# Fitting a helical minibinder to a lipocalin-like domain

The surface this binder covers is a stretch of strands and adjoining loops on a lipocalin-like domain-containing protein from Flavobacterium. It offers a cluster of tyrosines, a hydrophobic loop and several acidic side chains. The 82-residue minibinder starts with its second helix lying across this patch.

Target sequence: MKMKKILPFLMLAGVLASCSDDDDNNSNSSDSDLAGTYNLTSVMAPTAVDYNMDEVASQELMDEAICFLDSYITLNDDNTYTSEYNYVLFVSETGCDTEMGEGTWNEEDGQVTTTNMLIEPNLDNTYTINNNELVIMYENYPYPDRDENDEPVYRTGTVILTYTKE

Starting binder: MSKLEYLLEAIRDHMAGGKSGLPANILWKNAKVLVEQLHREGKISDKDFEEAMKILEEIRKMGYDDKDNNLEKLVEKLIKIV

Predicted starting complex, target first:
């Protein structure tokens, strides 16, 4: 049995010269088209789990844990952003925790990249733009489930987060 | 294997596999809470707690780029403390 991984190596981003800000009227409105608040509307796990123990398993983790409620990303016209991501941290007192974001964002090639400057080193996240949605896929995400004894555990898998513009 | 040892090995394996800030941060926070709990329960000394917290902060600061391949050493060191 042989295992070979083919890794496409592709890159060398060009160095972009600085663009001067252009504060004339409106001909390039792409950043203002993206600006707004996007609320977390889906956290899709690779398997259905019954974390809230209501005997209904779901791949949609927002149906299984209330932690995710009120999570958002706000993109501002001045290329700053703020965010709040609420998630399951079952070892904590509340079972939930929050990651705050504040920093900058930019758009290239149909993707939005946020840089969280509250974290050292700064943390980038890159979202695919899909109409009014920002979509990010995390491989190896520790999503909540229960073991045979109904005790909280994390499973690991690909989880897709969808933020929808309000 | 204890929950903490499992989490520390998951951190090592996850971070060695690439840059994914949020998943690594979730695992890191779980490990931190468990170390704090061990200390509150008197299961590790104040000195060992301080060292464990320093190691956890070093792991967090590596973030998504283990330039010197120190992650495995830090995880091993932390496992020996706890």
């Amino acid at each position: 049995m042989k295992m070979k991984k083919i890794l496409p190596f592709l890159m060398l981003a060009g160095v972009l010269a600085s663009c001067s800000d252009d504060d004339d009227n409106n001909s390039n409105s792409s950043d203002s088209d993206l600006a707004g608040t996007y609320n977390l509307t889906s956290v899709m796990a690779p398997t259905a789990v019954d974390y809230n123990m209501d005997e209904v398993a779901s791949q949609e983790l927002m149906d299984e844990a209330i932690c995710f409620l009120d999570s958002y990303i706000t993109l501002n016209d001045d290329n700053t952003y703020t965010s709040e991501y609420n998630y399951v941290l079952f070892v904590s007192e509340t079972g939930c925790d929050t990651e705050m974001g504040e920093g900058t964002w930019n758009e290239e090639d149909g993707q939005v990249t946020t840089t969280n400057m509250l974290i050292e080193p700064n943390l980038d996240n890159t979202y695919t733009i899909n109409n009014n949605e920002l979509v990010i896929m995390y491989e190896n995400y520790p999503y909540p489930d229960r073991d045979e004894n109904d005790e909280p555990v994390y499973r690991t898998g690909t989880v897709i987060l969808t933020y929808t513009k309000e | 294997m204890s929950k903490l040892e499992y989490l520390l090995e998951a951190i090592r394996d996850h971070m060695a596999g690439g840059k994914s800030g949020l998943p690594a941060n979730i695992l890191w926070k779980n490990a931190k809470v468990l170390v704090e709990q061990l200390h509150r329960e008197g299961k590790i000394s104040d000195k060992d707690f301080e060292e464990a917290m320093k190691i956890l902060e070093e792991i967090r600061k590596m973030g998504y780029d283990d330039k010197d391949n120190n992650l495995e050493k830090l995880v091993e060191k932390l496992i020996k403390i706890v």

All structures and outcomes here are computed predictions, untested by experiment. Each trial mutates the running best and is compared with it.

## Helix 2 across the strands

Trial 1, N25K+N30V, leaves predicted binding about unchanged, so the starting design stays. On binder helix 2, Lys25 replaces Asn25's hydrogen bond to target Glu99 with a salt bridge and also reaches target Ile119. Binder Val30 still rests against target Leu89, Val91 and Tyr154, but its nonpolar side chain cannot keep Asn30's hydrogen bond to Tyr154. The mutations may each be neutral, or they may cancel.

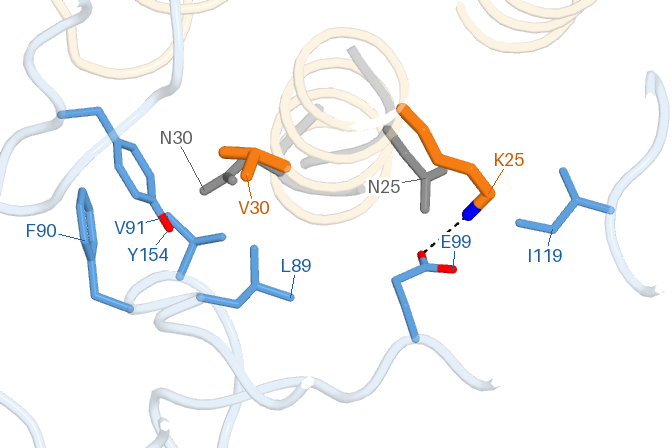
N25K+N30V near target Glu99, Ile119, Val91 and Tyr154, with old side chains gray, new ones orange and target residues blue. Here and below, any dashes link polar atoms that lie close in one sampled model; only those that persist from model to model count as bonds in the text.

In trial 2, N30P+Y64V comes out far behind in the prediction and is dropped. Binder Tyr64, on helix 4, has no stable target contact beforehand, whereas Asn30 sits in the interface. Proline lacks the backbone hydrogen that a helix needs and may distort helix 2. The variant has no reliable placement, however, and the two effects cannot be separated.

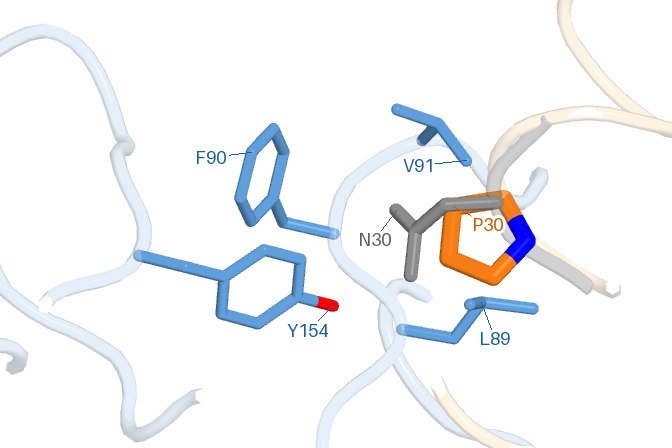
N30P laid onto the earlier design's pose, beside target Leu89, Phe90, Val91 and Tyr154.

Trial 3, I26F, is predicted to impair binding. Binder Ile26, on helix 2, nestles among target Tyr87, Tyr141 and Pro142. With phenylalanine there, no dependable bound arrangement emerges. The rigid ring is hydrophobic too, but may be too bulky for this spot. Isoleucine stays.

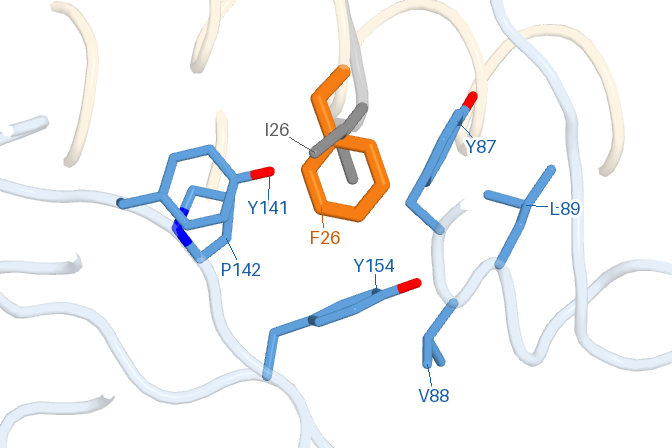
I26F among target Tyr87, Tyr141 and Pro142.

With K29H+R60K in trial 4, the modelled interaction gets much weaker, and neither is kept. In the running best, binder Lys29 forms a salt bridge with target Asp97 and a hydrogen bond to the backbone of Thr98. Binder Arg60, on helix 3, bonds to the backbone of target Glu120. Histidine, shorter and mostly uncharged, is plausibly a poor substitute for lysine, but the variant's position is uncertain and either mutation could contribute.

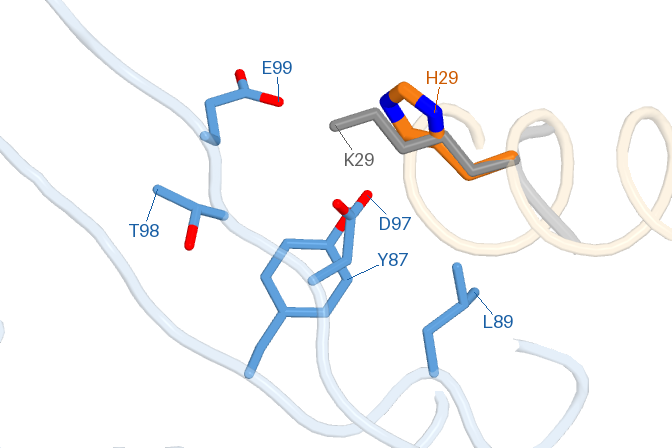
K29H laid onto the earlier design's pose, near target Asp97, Thr98 and Glu99.

## Helices 1 and 2 at the tyrosine cluster

Trial 5, Y6F, makes no real difference to predicted binding and is not adopted. Binder Tyr6, on helix 1, only grazes target Tyr154, while Phe6 settles against it. Removing the hydroxyl thus allows closer contact, with no evident benefit.

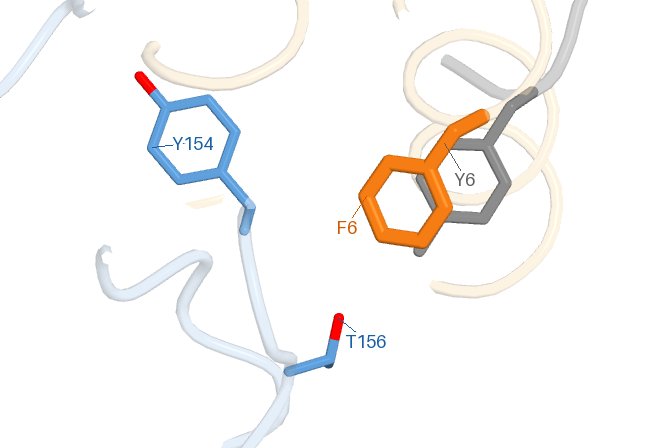
Y6F beside target Tyr154 and Thr156.

In trial 6, I26Y+K29N greatly reduces predicted binding and is discarded. The binder again has a large ring where Ile26 meets target Tyr87 and Tyr141, and its neutral Asn29 cannot form a salt bridge with target Asp97. Both are plausible costs, though there is no trustworthy complex to check them against.

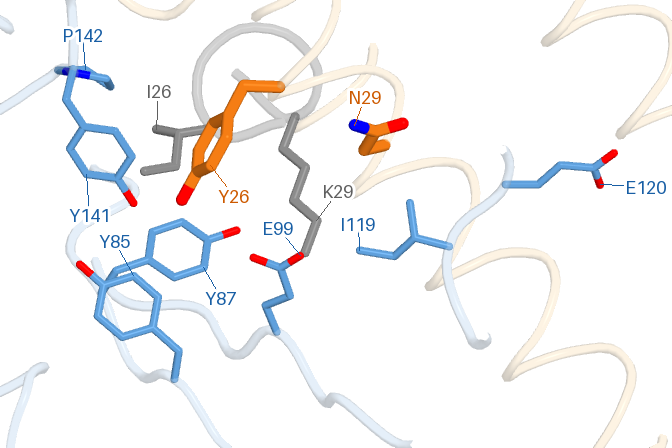
I26Y+K29N with target Tyr85, Tyr87, Glu99 and Tyr141.

Trial 7, Y6R+I26N, comes out behind in the prediction, leaving the starting design in place. Binder Arg6 adds charge at a position that skims target Tyr154, and binder Asn26 puts a polar amide where isoleucine makes hydrophobic contacts. Losing that packing seems the likelier problem, but this is an inference, since the variant cannot be placed with confidence.

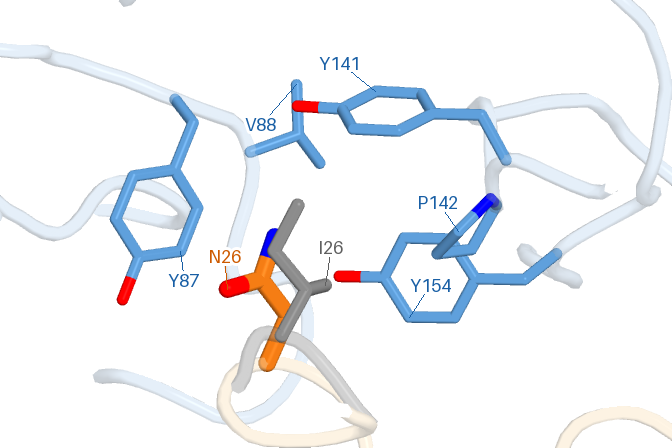
I26N near target Tyr87, Tyr141 and Pro142.

In trial 8, K3T+P23I greatly improves predicted binding and becomes the running best. Near the start of binder helix 2, Ile23 keeps proline's contacts with target Tyr138 and Tyr141 and adds Pro142. On helix 1, binder Thr3 brushes target Val91, where Lys3 has no lasting contact.

The surrounding interface also shifts. Binder Leu7 and Asn30 now lean on target Phe90, and Asn30 bonds to its backbone while letting go of target Tyr154. Binder Ile26 loses target Pro142. A branched hydrophobic residue at position 23 may fill the space beside the tyrosines better, although the gain belongs to the pair.

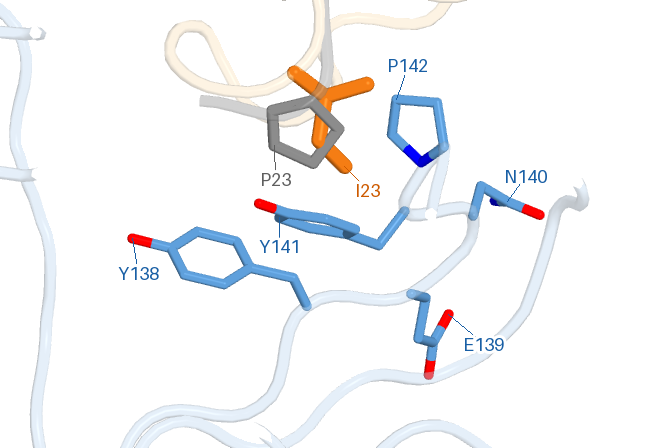
P23I beside target Tyr138, Tyr141 and Pro142.

## Helix 3 and the interface margins

Predicted binding is essentially unchanged by I55M in trial 9, so it is left out. Neither isoleucine nor the more flexible methionine holds a target contact from this position on binder helix 3, which fits the result.

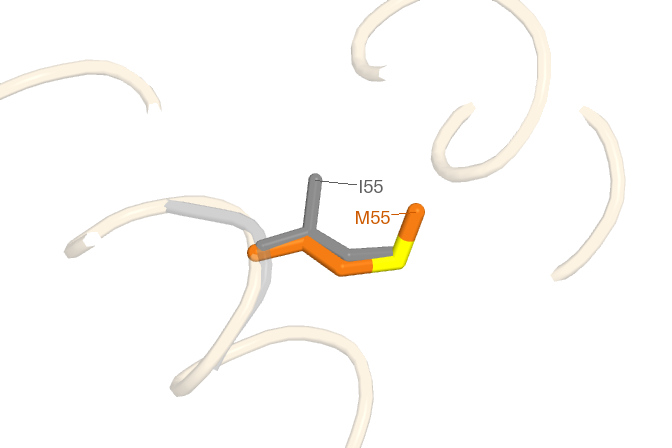
I55M, with no target residue close enough to draw.

Trial 10, R60K, comes out about level in the prediction and is not retained. In this running best, binder Arg60 no longer has a steady target partner, and Lys60 keeps the charge without finding one. This points toward K29H as the trouble in trial 4, but only tentatively, because Arg60 does make a hydrogen bond in the starting design.

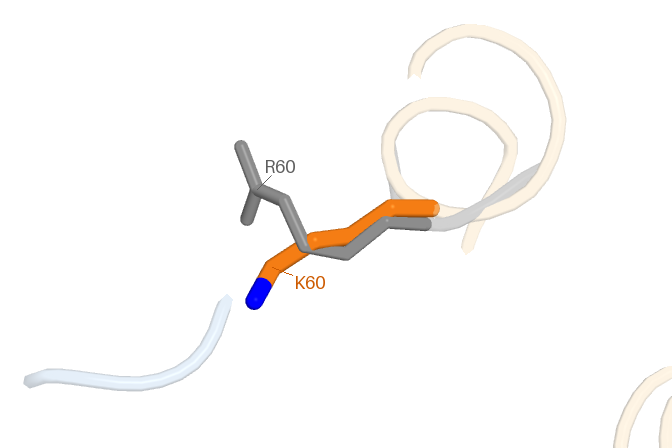
R60K, with no target residue within drawing distance.

Trial 11, H14R+L27V, is predicted to impair binding severely, and both are dropped. On binder helix 1, Arg14 loses His14's light touch on target Asn140. On helix 2, Val27 keeps Leu27's contact with target Pro142. Binder Thr3 and Tyr6 gain contacts, but Leu7, Ile23 and Ile26 lose target Phe90, Pro142 and Tyr141, respectively. The pair may shift the binder away from favorable hydrophobic packing.

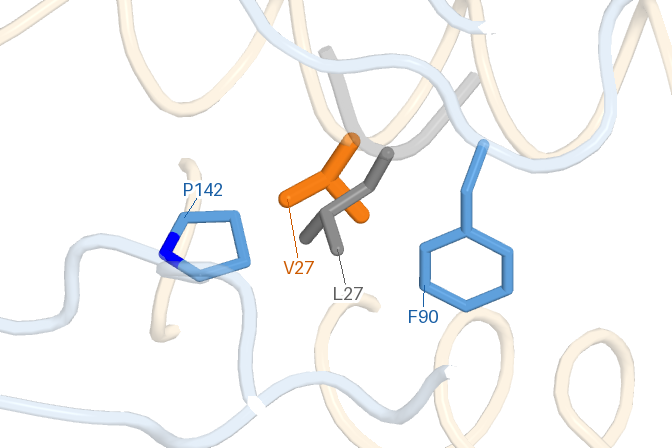
L27V near target Phe90 and Pro142.

With R60K+D68L in trial 12, the modelled interaction gets stronger, and both carry forward. Binder Lys60 now just reaches target Glu120, while position 68, on helix 4, has no stable target contact as either aspartate or leucine. Elsewhere, binder Asp13 gains hydrogen bonds to target Thr156 and, through its own backbone, Asn140. Binder Tyr6 meets target Val153, while binder Leu7 and Leu27 lose target Tyr154 and Pro142, respectively.

Since R60K alone is neutral, D68L appears to matter, by itself or together with it. Its own contacts do not explain why.

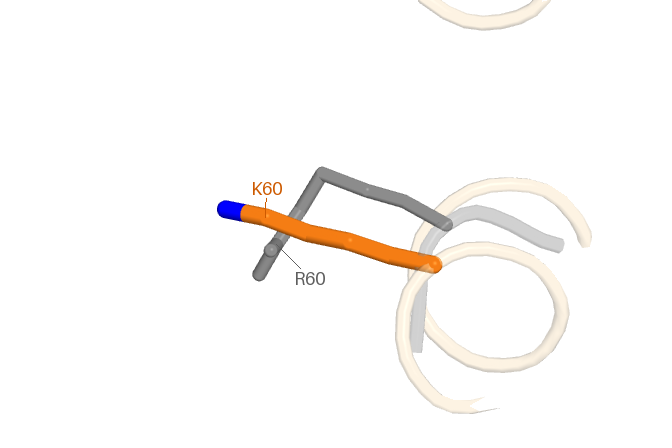
R60K, with no target residue near enough to show.

## The central patch and its bordering loops

In trial 13, I26V sharply reduces predicted binding and is rejected. Binder Val26 still touches target Tyr87 but loses Tyr141, and the backbone bond from binder Asp13 to target Asn140 disappears. Valine is just one carbon smaller than isoleucine. Together with the earlier aromatic and polar replacements, this suggests a site that is selective for both size and hydrophobic character.

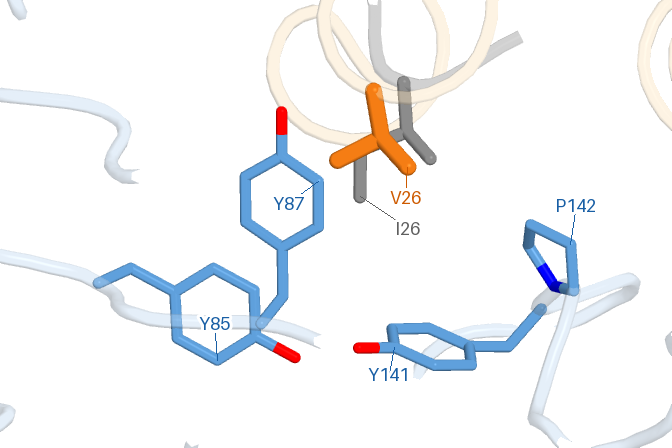
I26V among target Tyr85, Tyr87, Tyr141 and Pro142.

Trial 14, G18K, comes out ahead in the prediction and becomes the running best. In the binder loop between helices 1 and 2, Gly18 only skims target Glu139 and Asn140, whereas Lys18 lies against Glu139. A long, positive side chain may suit that acidic neighbor, though no salt bridge appears. Farther away, binder Tyr64 now contacts target Pro121 and Leu123 and bonds to the Pro121 backbone, which may also help. Binder Asp13 loses its backbone bond to target Asn140, so that bond seems dispensable.

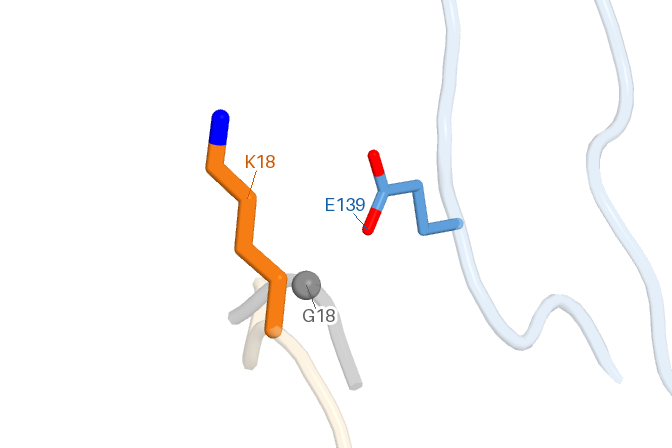
G18K beside target Glu139.

In trial 15, T3K+W28Y weakens the modelled interaction and is not kept. Binder Thr3 by now sits against target Val91, which Lys3 only grazes. Position 28, on binder helix 2, holds no target contact with either ring. Binder Lys29 and Asn30 gain polar contacts, but Tyr6 and the Ala10 backbone lose interactions with target Tyr154, and binder Leu7 leaves target Phe90. A looser helix 1 may outweigh the gains, though neither mutation is tested alone.

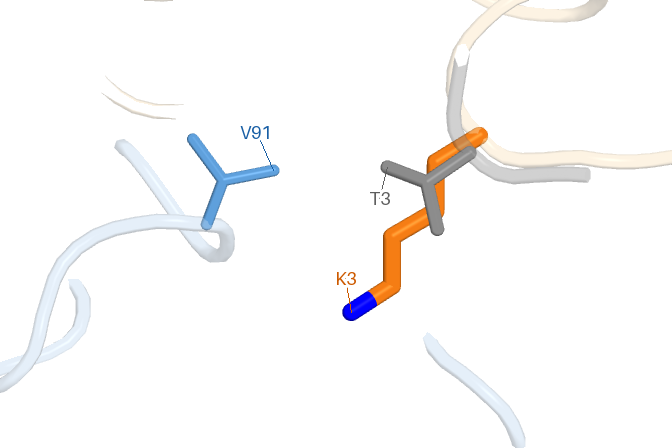
T3K beside target Val91.

## What this surface wants from a binder

The best design overall comes from trial 14. It carries K3T+G18K+P23I+R60K+D68L and has a confidently modelled interface, with predicted binding greatly improved over the start.

Final binder: MSTLEYLLEAIRDHMAGKKSGLIANILWKNAKVLVEQLHREGKISDKDFEEAMKILEEIKKMGYDDKLNNLEKLVEKLIKIV

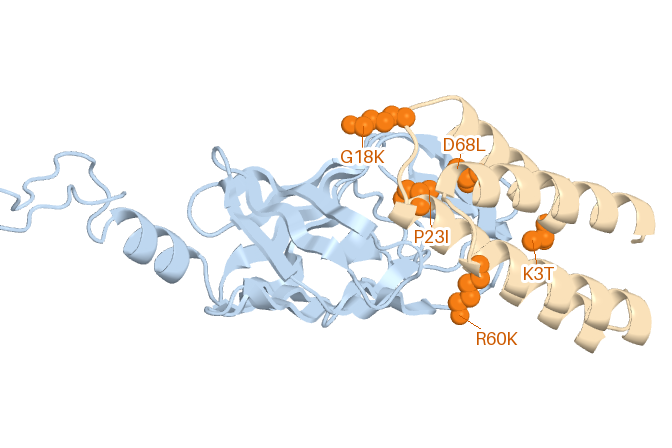
The final complex, with the target pale blue, the binder pale orange and side chains that differ from the start as orange spheres.

The predictions favor aliphatic side chains on binder helix 2 against the target's tyrosines. Ile26, meeting target Tyr87 and Tyr141, has the clearest support, and binder Ile23 belongs to the pair with the largest gain. Binder Lys29 supplies a positive charge for target Asp97, while binder Asn30 bonds to the backbone of target Phe90 and Val91. Binder Leu22, Val33 and Leu34 add hydrophobic contacts, although no trial varies them.

Around this core, the predictions favor keeping helix 1 close to target Phe90, Val91 and Tyr154, placing lysine at binder position 18 beside target Glu139, and pairing binder Leu68 with Lys60. They disfavor smaller, aromatic or polar replacements at position 26. On the weaker evidence of paired mutations, they also disfavor proline at 30, losing the charge at 29, H14R+L27V and T3K+W28Y.